# Fitting a helical minibinder to a Bacteroidales HU domain

This site on an HU domain-containing protein from Bacteroidales posed a problem of mixed chemistry: a long stretch of phenylalanines and aliphatic side chains, interspersed with charged and polar groups. A binder had to cover the greasy surface without stranding those groups away from water. Nothing was tested at the bench, so all structures and binding effects here are model predictions.

Target: MKYKVVRRKNPQTPQAQGKYYANAVNAGKFTVKDFANEIAGRSSLTRGDIENVLNNFLDELPTFLKLGLSVKLGEFGTVRLSLSSKGANTAAEFKSDFIKGVKVIFTPSVDLKEGLKDITFEEAK

Starting binder: SKREELREAFKQARKQMPRISKRLKALLKAMEDDDDDDDDSSGLSKEERERMLKTLATEFGTTFGQVLTAAFSALQ

The two are predicted to dock like this:
Amino acid sequence: MKYKVVRRKNPQTPQAQGKYYANAVNAGKFTVKDFANEIAGRSSLTRGDIENVLNNFLDELPTFLKLGLSVKLGEFGTVRLSLSSKGANTAAEFKSDFIKGVKVIFTPSVDLKEGLKDITFEEAK
Amino acid sequence: SKREELREAFKQARKQMPRISKRLKALLKAMEDDDDDDDDSSGLSKEERERMLKTLATEFGTTFGQVLTAAFSALQ
């Protein structure tokens, strides 16, 4: 994996010089179409059939998440929603319009985390 | 064989996804049309509705997970 070195200041000590950290360099994007091309070359399935199946899953996923359901994707991990809201002093004072946003949370499985152990790093120049 | 596993996973997904979507839509419509929303309304309790939703989410995630597993195995 390629990285670049960037300078960051500590917001709690803005007078300090800051420190240098690694940022990932995005090597590109691997799309549903790219997956369909690779899988079609390894099977009797057509690229269009593979794309349709994958897109149907992606199109339906939000419906399950909006219901507050967690979706377990086999050995890859679990997808769920998380909320952010303003605070109320008591539970009785909390209102639904205090909710400020929704985030999608992916929790990797142990198997996925194990697959990332042997990663190597290279500075981009 | 990885090729045969991949074909079977996609075949099952093609069959199961329309069924899951249809059952989900029917369940959501039944929940929306029950304006009385009392526990004596016909056929389905609140606990049964929640159980059915969880079952659908599990079937959806399992079906998709099997497709992803077979696809990644074929790409290695």

The 76-residue binder engaged the site with two helices, the first carrying F10, R14 and M17, the second F60, F64 and L75. Each variant was built on the best design so far, called the baseline. Mutations always refer to the binder, and target residues are labelled as such.

## I20L and L56I

I20 in helix 1 and L56 in helix 2 both rested on target F64. The pair was predicted to be unfavorable for binding. I56 kept that contact but L20 did not, and the hydrogen bond from binder S21 to target E60 disappeared. Side-chain branching may have mattered, since size was unchanged.

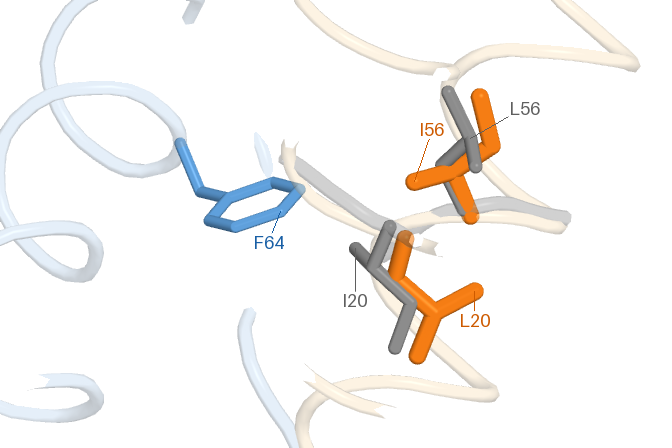
I20L and L56I around target F64, with old side chains gray, new ones orange and target residues blue. In every panel, a dashed line is a polar contact in that particular model; some don't hold up in repeat predictions, and the text doesn't count them.

## M31K and F64Y

M31 had no steady contact, while binder F64 lay against target L54 and F57. The model suggested that this variant should bind more avidly than the baseline, and both mutations were kept. Y64 packed on target V53 and F57 and hydrogen-bonded to target N56. K31 stayed off the interface, so a ring with an added polar anchor was the likelier explanation, though it was not tested alone.

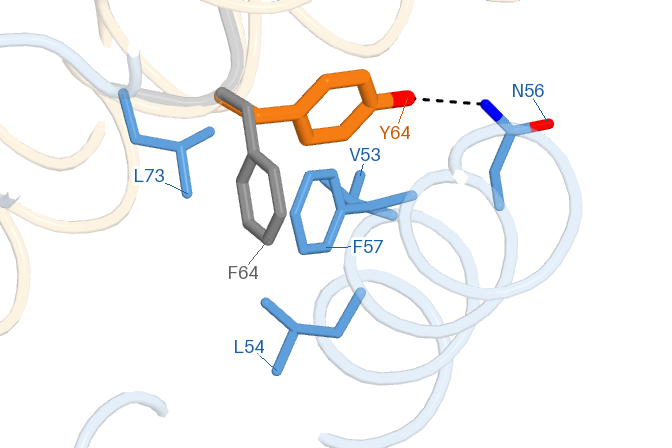
F64Y among target V53, L54, N56, F57 and L73.

## R3L, F10E and A57G

R3 grazed target residues 42–44, F10 sat on target L45, I50 and V53, and A57 met target F64 and L69. Much weaker binding was expected of this variant. L3 packed on target R42, but G57 barely reached its partners, and E10 placed a negative charge near target D49, whose salt bridge with binder R14 vanished. Repulsion and lost packing plausibly compounded each other.

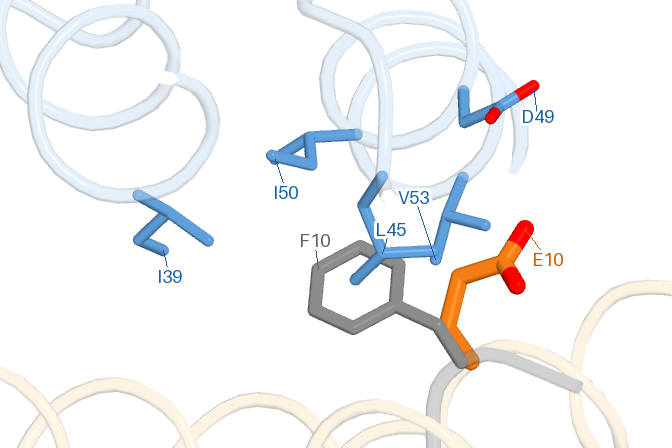
F10E with target I39, L45, D49, I50 and V53.

## R3E and Y64W

R3 had only glancing contacts, whereas Y64 held the hydrogen bond to target N56. In the model, these mutations seemed to diminish affinity. E3 packed on target R42, and W64 on target L54, F57 and L73. The larger ring apparently did not make up for the missing hydrogen bond and reduced coverage of target V53.

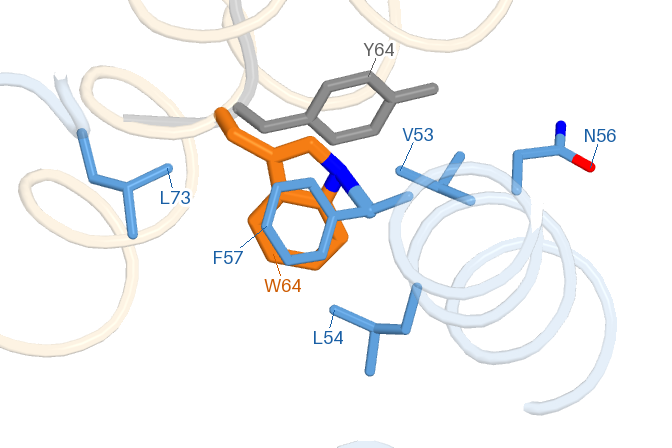
Y64W beside target V53, L54, N56, F57 and L73.

## R3L, R14K and F60L

Besides the peripheral R3, this changed R14, which touched target V53 and paired with target D49, and F60, which spanned target F57, E60, L61, F64 and V71. The prediction was a much weaker binder. K14 kept the salt bridge but left target V53, and L60 kept every partner except target E60. Leucine may have underfilled the space, but these modest changes hardly explained so large a drop.

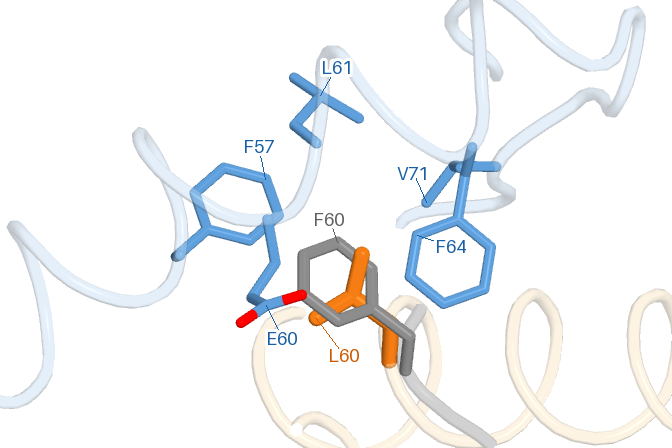
F60L against target F57, E60, L61, F64 and V71.

## Y64F and L75H

Y64 bridged target V53, N56 and F57, and L75 packed on target F35, E38 and R42. The modelled grip loosened sharply. Binder F64 lacked the hydroxyl needed to bond with target N56, while H75 retained only target R42, adding a backbone hydrogen bond. Either mutation could have contributed.

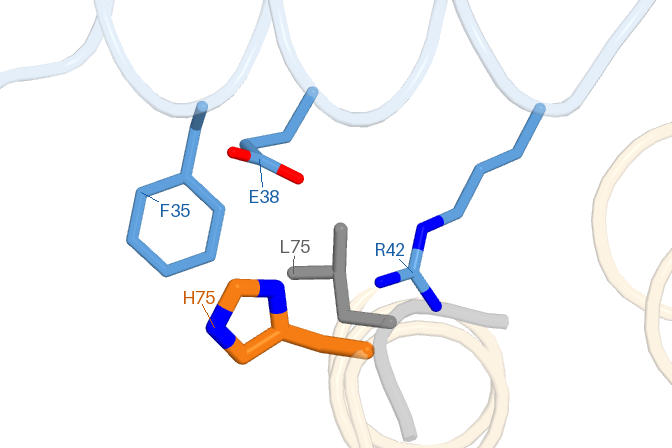
L75H near target F35, E38 and R42.

## L28R and G61N

L28 lay on target L67, and G61 skimmed target residues 71–74. Together, the mutations were computed to be strongly unfavorable. N61 packed on target V71 and K72 and hydrogen-bonded to the backbone of target S70, but R28 lost target L67. Giving up a hydrophobic contact, or crowding the strand, may have outweighed the new bond.

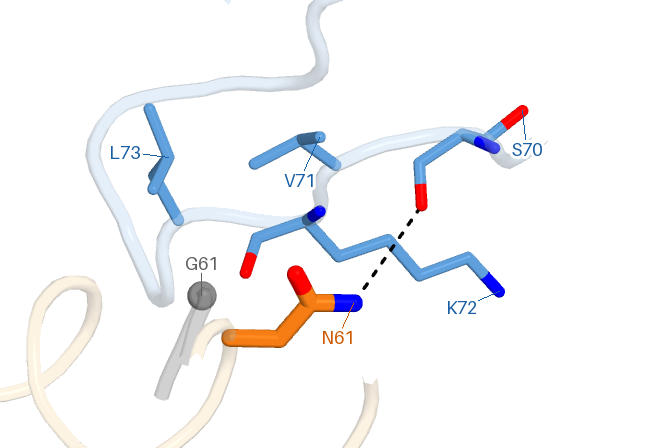
G61N alongside target S70, V71, K72 and L73.

## R3F and Y64N

R3 sat at the rim, and Y64 lay centrally on target V53 and F57. This binder was expected to bind far less avidly than the baseline. The model could not place it reliably, so its contacts were unknown. Asparagine was plausibly too small and polar to replace the ring.

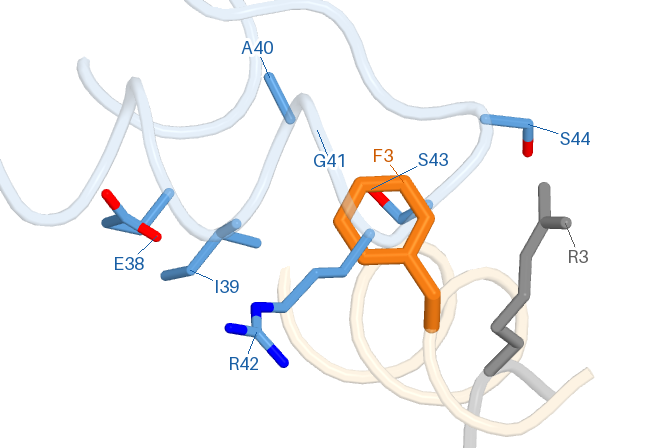
R3F overlaid on the baseline pose, near target residues E38 through S44.

## M17W and G61S

M17 touched target V53 and N56, while G61 hardly met the target strand. The model pointed to weaker binding. S61 hydrogen-bonded to the backbone of target K72. W17 packed on target N56 and E60 instead of V53, and binder S21 lost its bond to target E60, suggesting that the indole disturbed its neighbors.

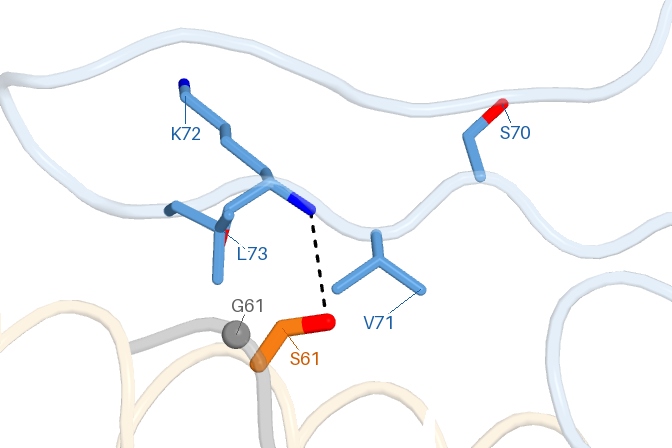
G61S next to target S70, V71, K72 and L73.

## R7K, R14Y and L75G

R7 hydrogen-bonded to target S44, R14 formed the salt bridge with target D49, and L75 covered target F35, E38 and R42. The trio seemed to leave predicted affinity intact, and the baseline stood. G75 made no steady contact, but K7 bonded to the backbone of target R42, Y14 packed on target D49 and V53, and binder F10 reached target F35 and L54. These gains perhaps offset the lost salt bridge and leucine.

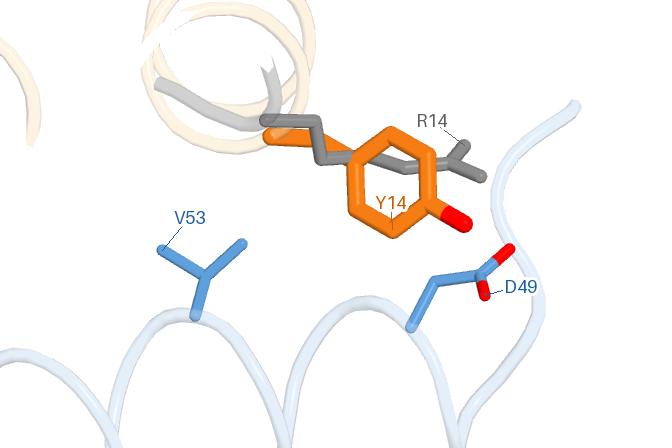
R14Y over target D49 and V53.

## K54Y and Q76I

K54 brushed target L69, and the terminal Q76 brushed target R42. The result was predicted to be an equally good binder and was not kept. Y54 stayed marginal and I76 found no steady partner, so the added hydrophobic surface probably went unused.

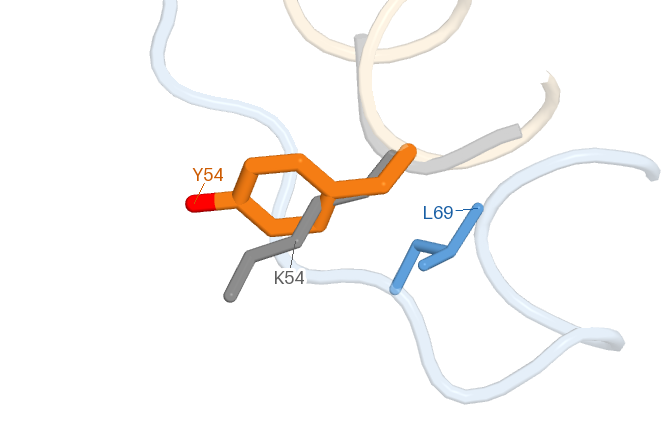
K54Y near target L69.

## Y64L and Q76W

Y64 engaged target V53, N56 and F57, while Q76 scarcely touched anything. The computed grip loosened. L64 packed on target F57 and L73, and W76 had no lasting contact. Losing the bond to target N56 was again a reasonable suspect.

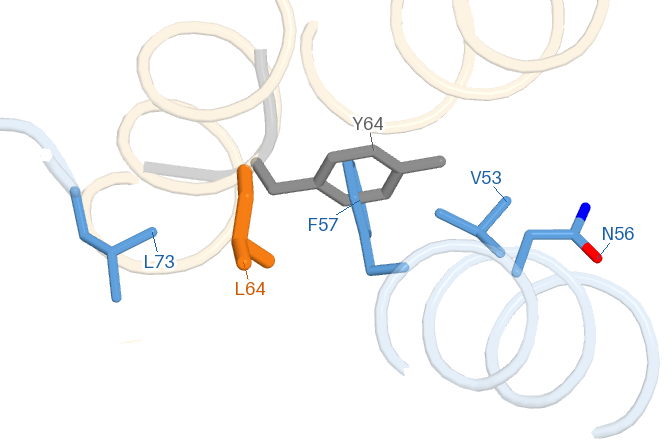
Y64L with target V53, N56, F57 and L73.

## L56Y, F60P and Y64R

These residues lined one face of helix 2, with L56 on target F64 and both rings on target F57. The combination was predicted to be highly unfavorable, and no dependable binding pose emerged. Proline probably disrupted the helix, while arginine brought charge to a largely hydrophobic patch.

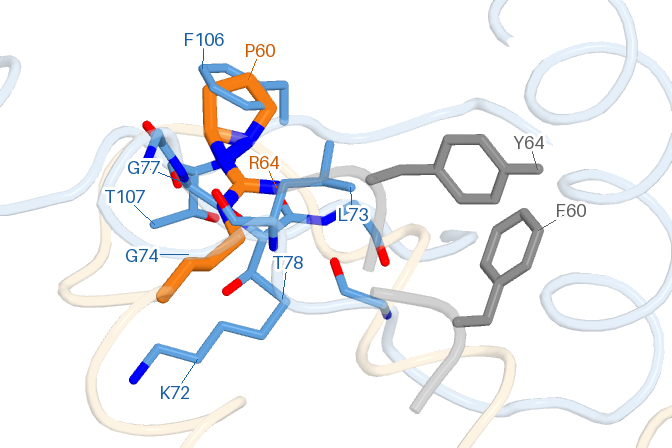
F60P and Y64R overlaid on the baseline pose, with target V71–G74, F76–V79, F106 and T107.

## Q12N, T58E and A74F

Q12 and T58 had no steady contacts, and A74 made a backbone hydrogen bond to target R42. By the model's estimate, this variant should bind more avidly, so all three mutations entered the baseline. N12 and E58 remained off the interface, while F74 packed on target R42. An aromatic ring suits arginine's long chain and flat charged group, making A74F the likeliest, though unproven, contributor.

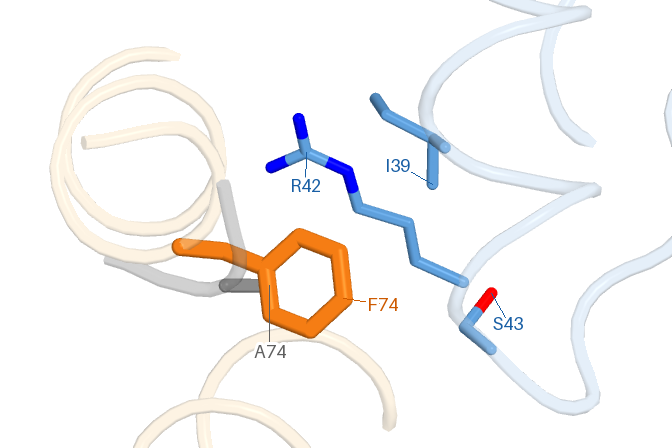
A74F by target I39, R42 and S43.

## R7E and T69M

In this baseline, R7 only grazed target S44, and T69 only grazed target E75 and F76. Stronger binding was predicted, and both mutations were carried forward. E7 packed on target S43 and L45 and hydrogen-bonded to the side chain and backbone of target S44. M69 packed on target E75, F76 and D111. A carboxylate suits a loop's hydrogen-bond donors, and methionine reaches farther than threonine, so both may have helped.

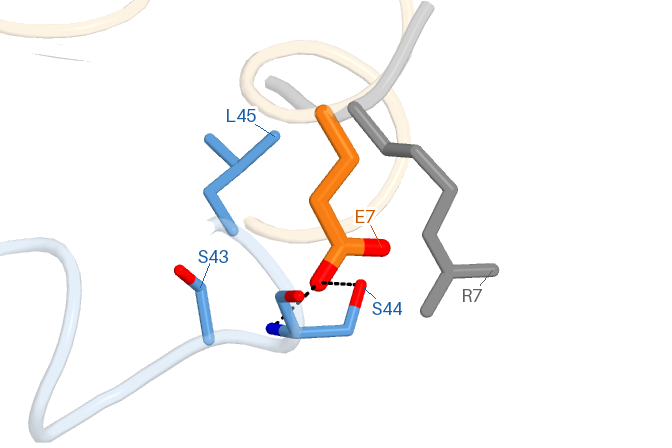
R7E at target S43, S44 and L45.

## K2R and L75F

K2 had no steady partner, and L75 now rested on target F35, E38 and I39. Modelled affinity seemed essentially unchanged, so the baseline stayed. R2 made no steady contact either, and F75 met the same three residues, suggesting that the extra bulk added little.

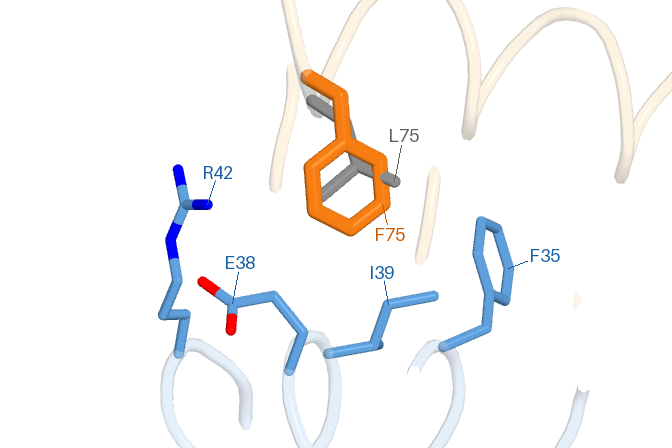
L75F among target F35, E38, I39 and R42.

## The resulting design

The best design carried R7E, Q12N, M31K, T58E, F64Y, T69M and A74F. It was predicted to bind far better than the starting design, with a confidently modelled interface.

Final binder: SKREELEEAFKNARKQMPRISKRLKALLKAKEDDDDDDDDSSGLSKEERERMLKTLAEEFGTTYGQVLMAAFSFLQ

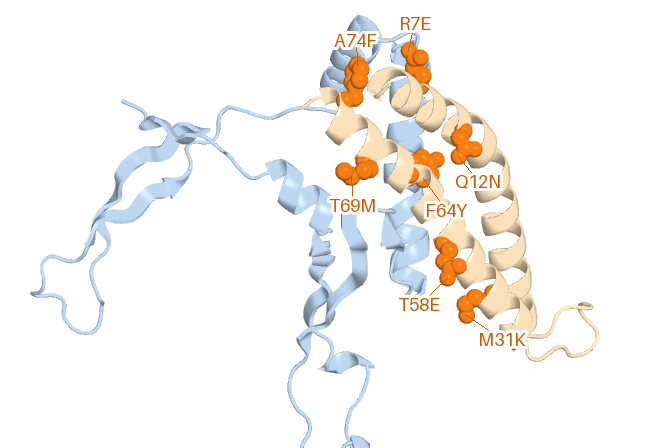
The whole final complex, with the target pale blue, the binder pale orange and side chains that differ from the start shown as orange spheres.

## What this target wants

The predictions favored an aromatic core: binder F10 on target L45, I50 and V53, binder F60 across target F57, L61, F64 and V71, and binder Y64 on target F57 with its hydroxyl bonded to target N56. Every variant that replaced one of these three fared worse, though always alongside other mutations.

Around that core, they favored hydrophobic residues at binder positions 28 and 57, glutamate at 7 for the target's S44 loop, methionine at 69 for target F76, and a ring at 74 for target R42. Binder positions 14 and 75 looked more forgiving, since one variant gave up both the salt bridge and the leucine at no net predicted cost.

The predictions argued against an acid beside target D49, charge or proline in the core, and larger residues at binder position 61. Extra hydrophobic bulk that found no target partner brought no apparent benefit.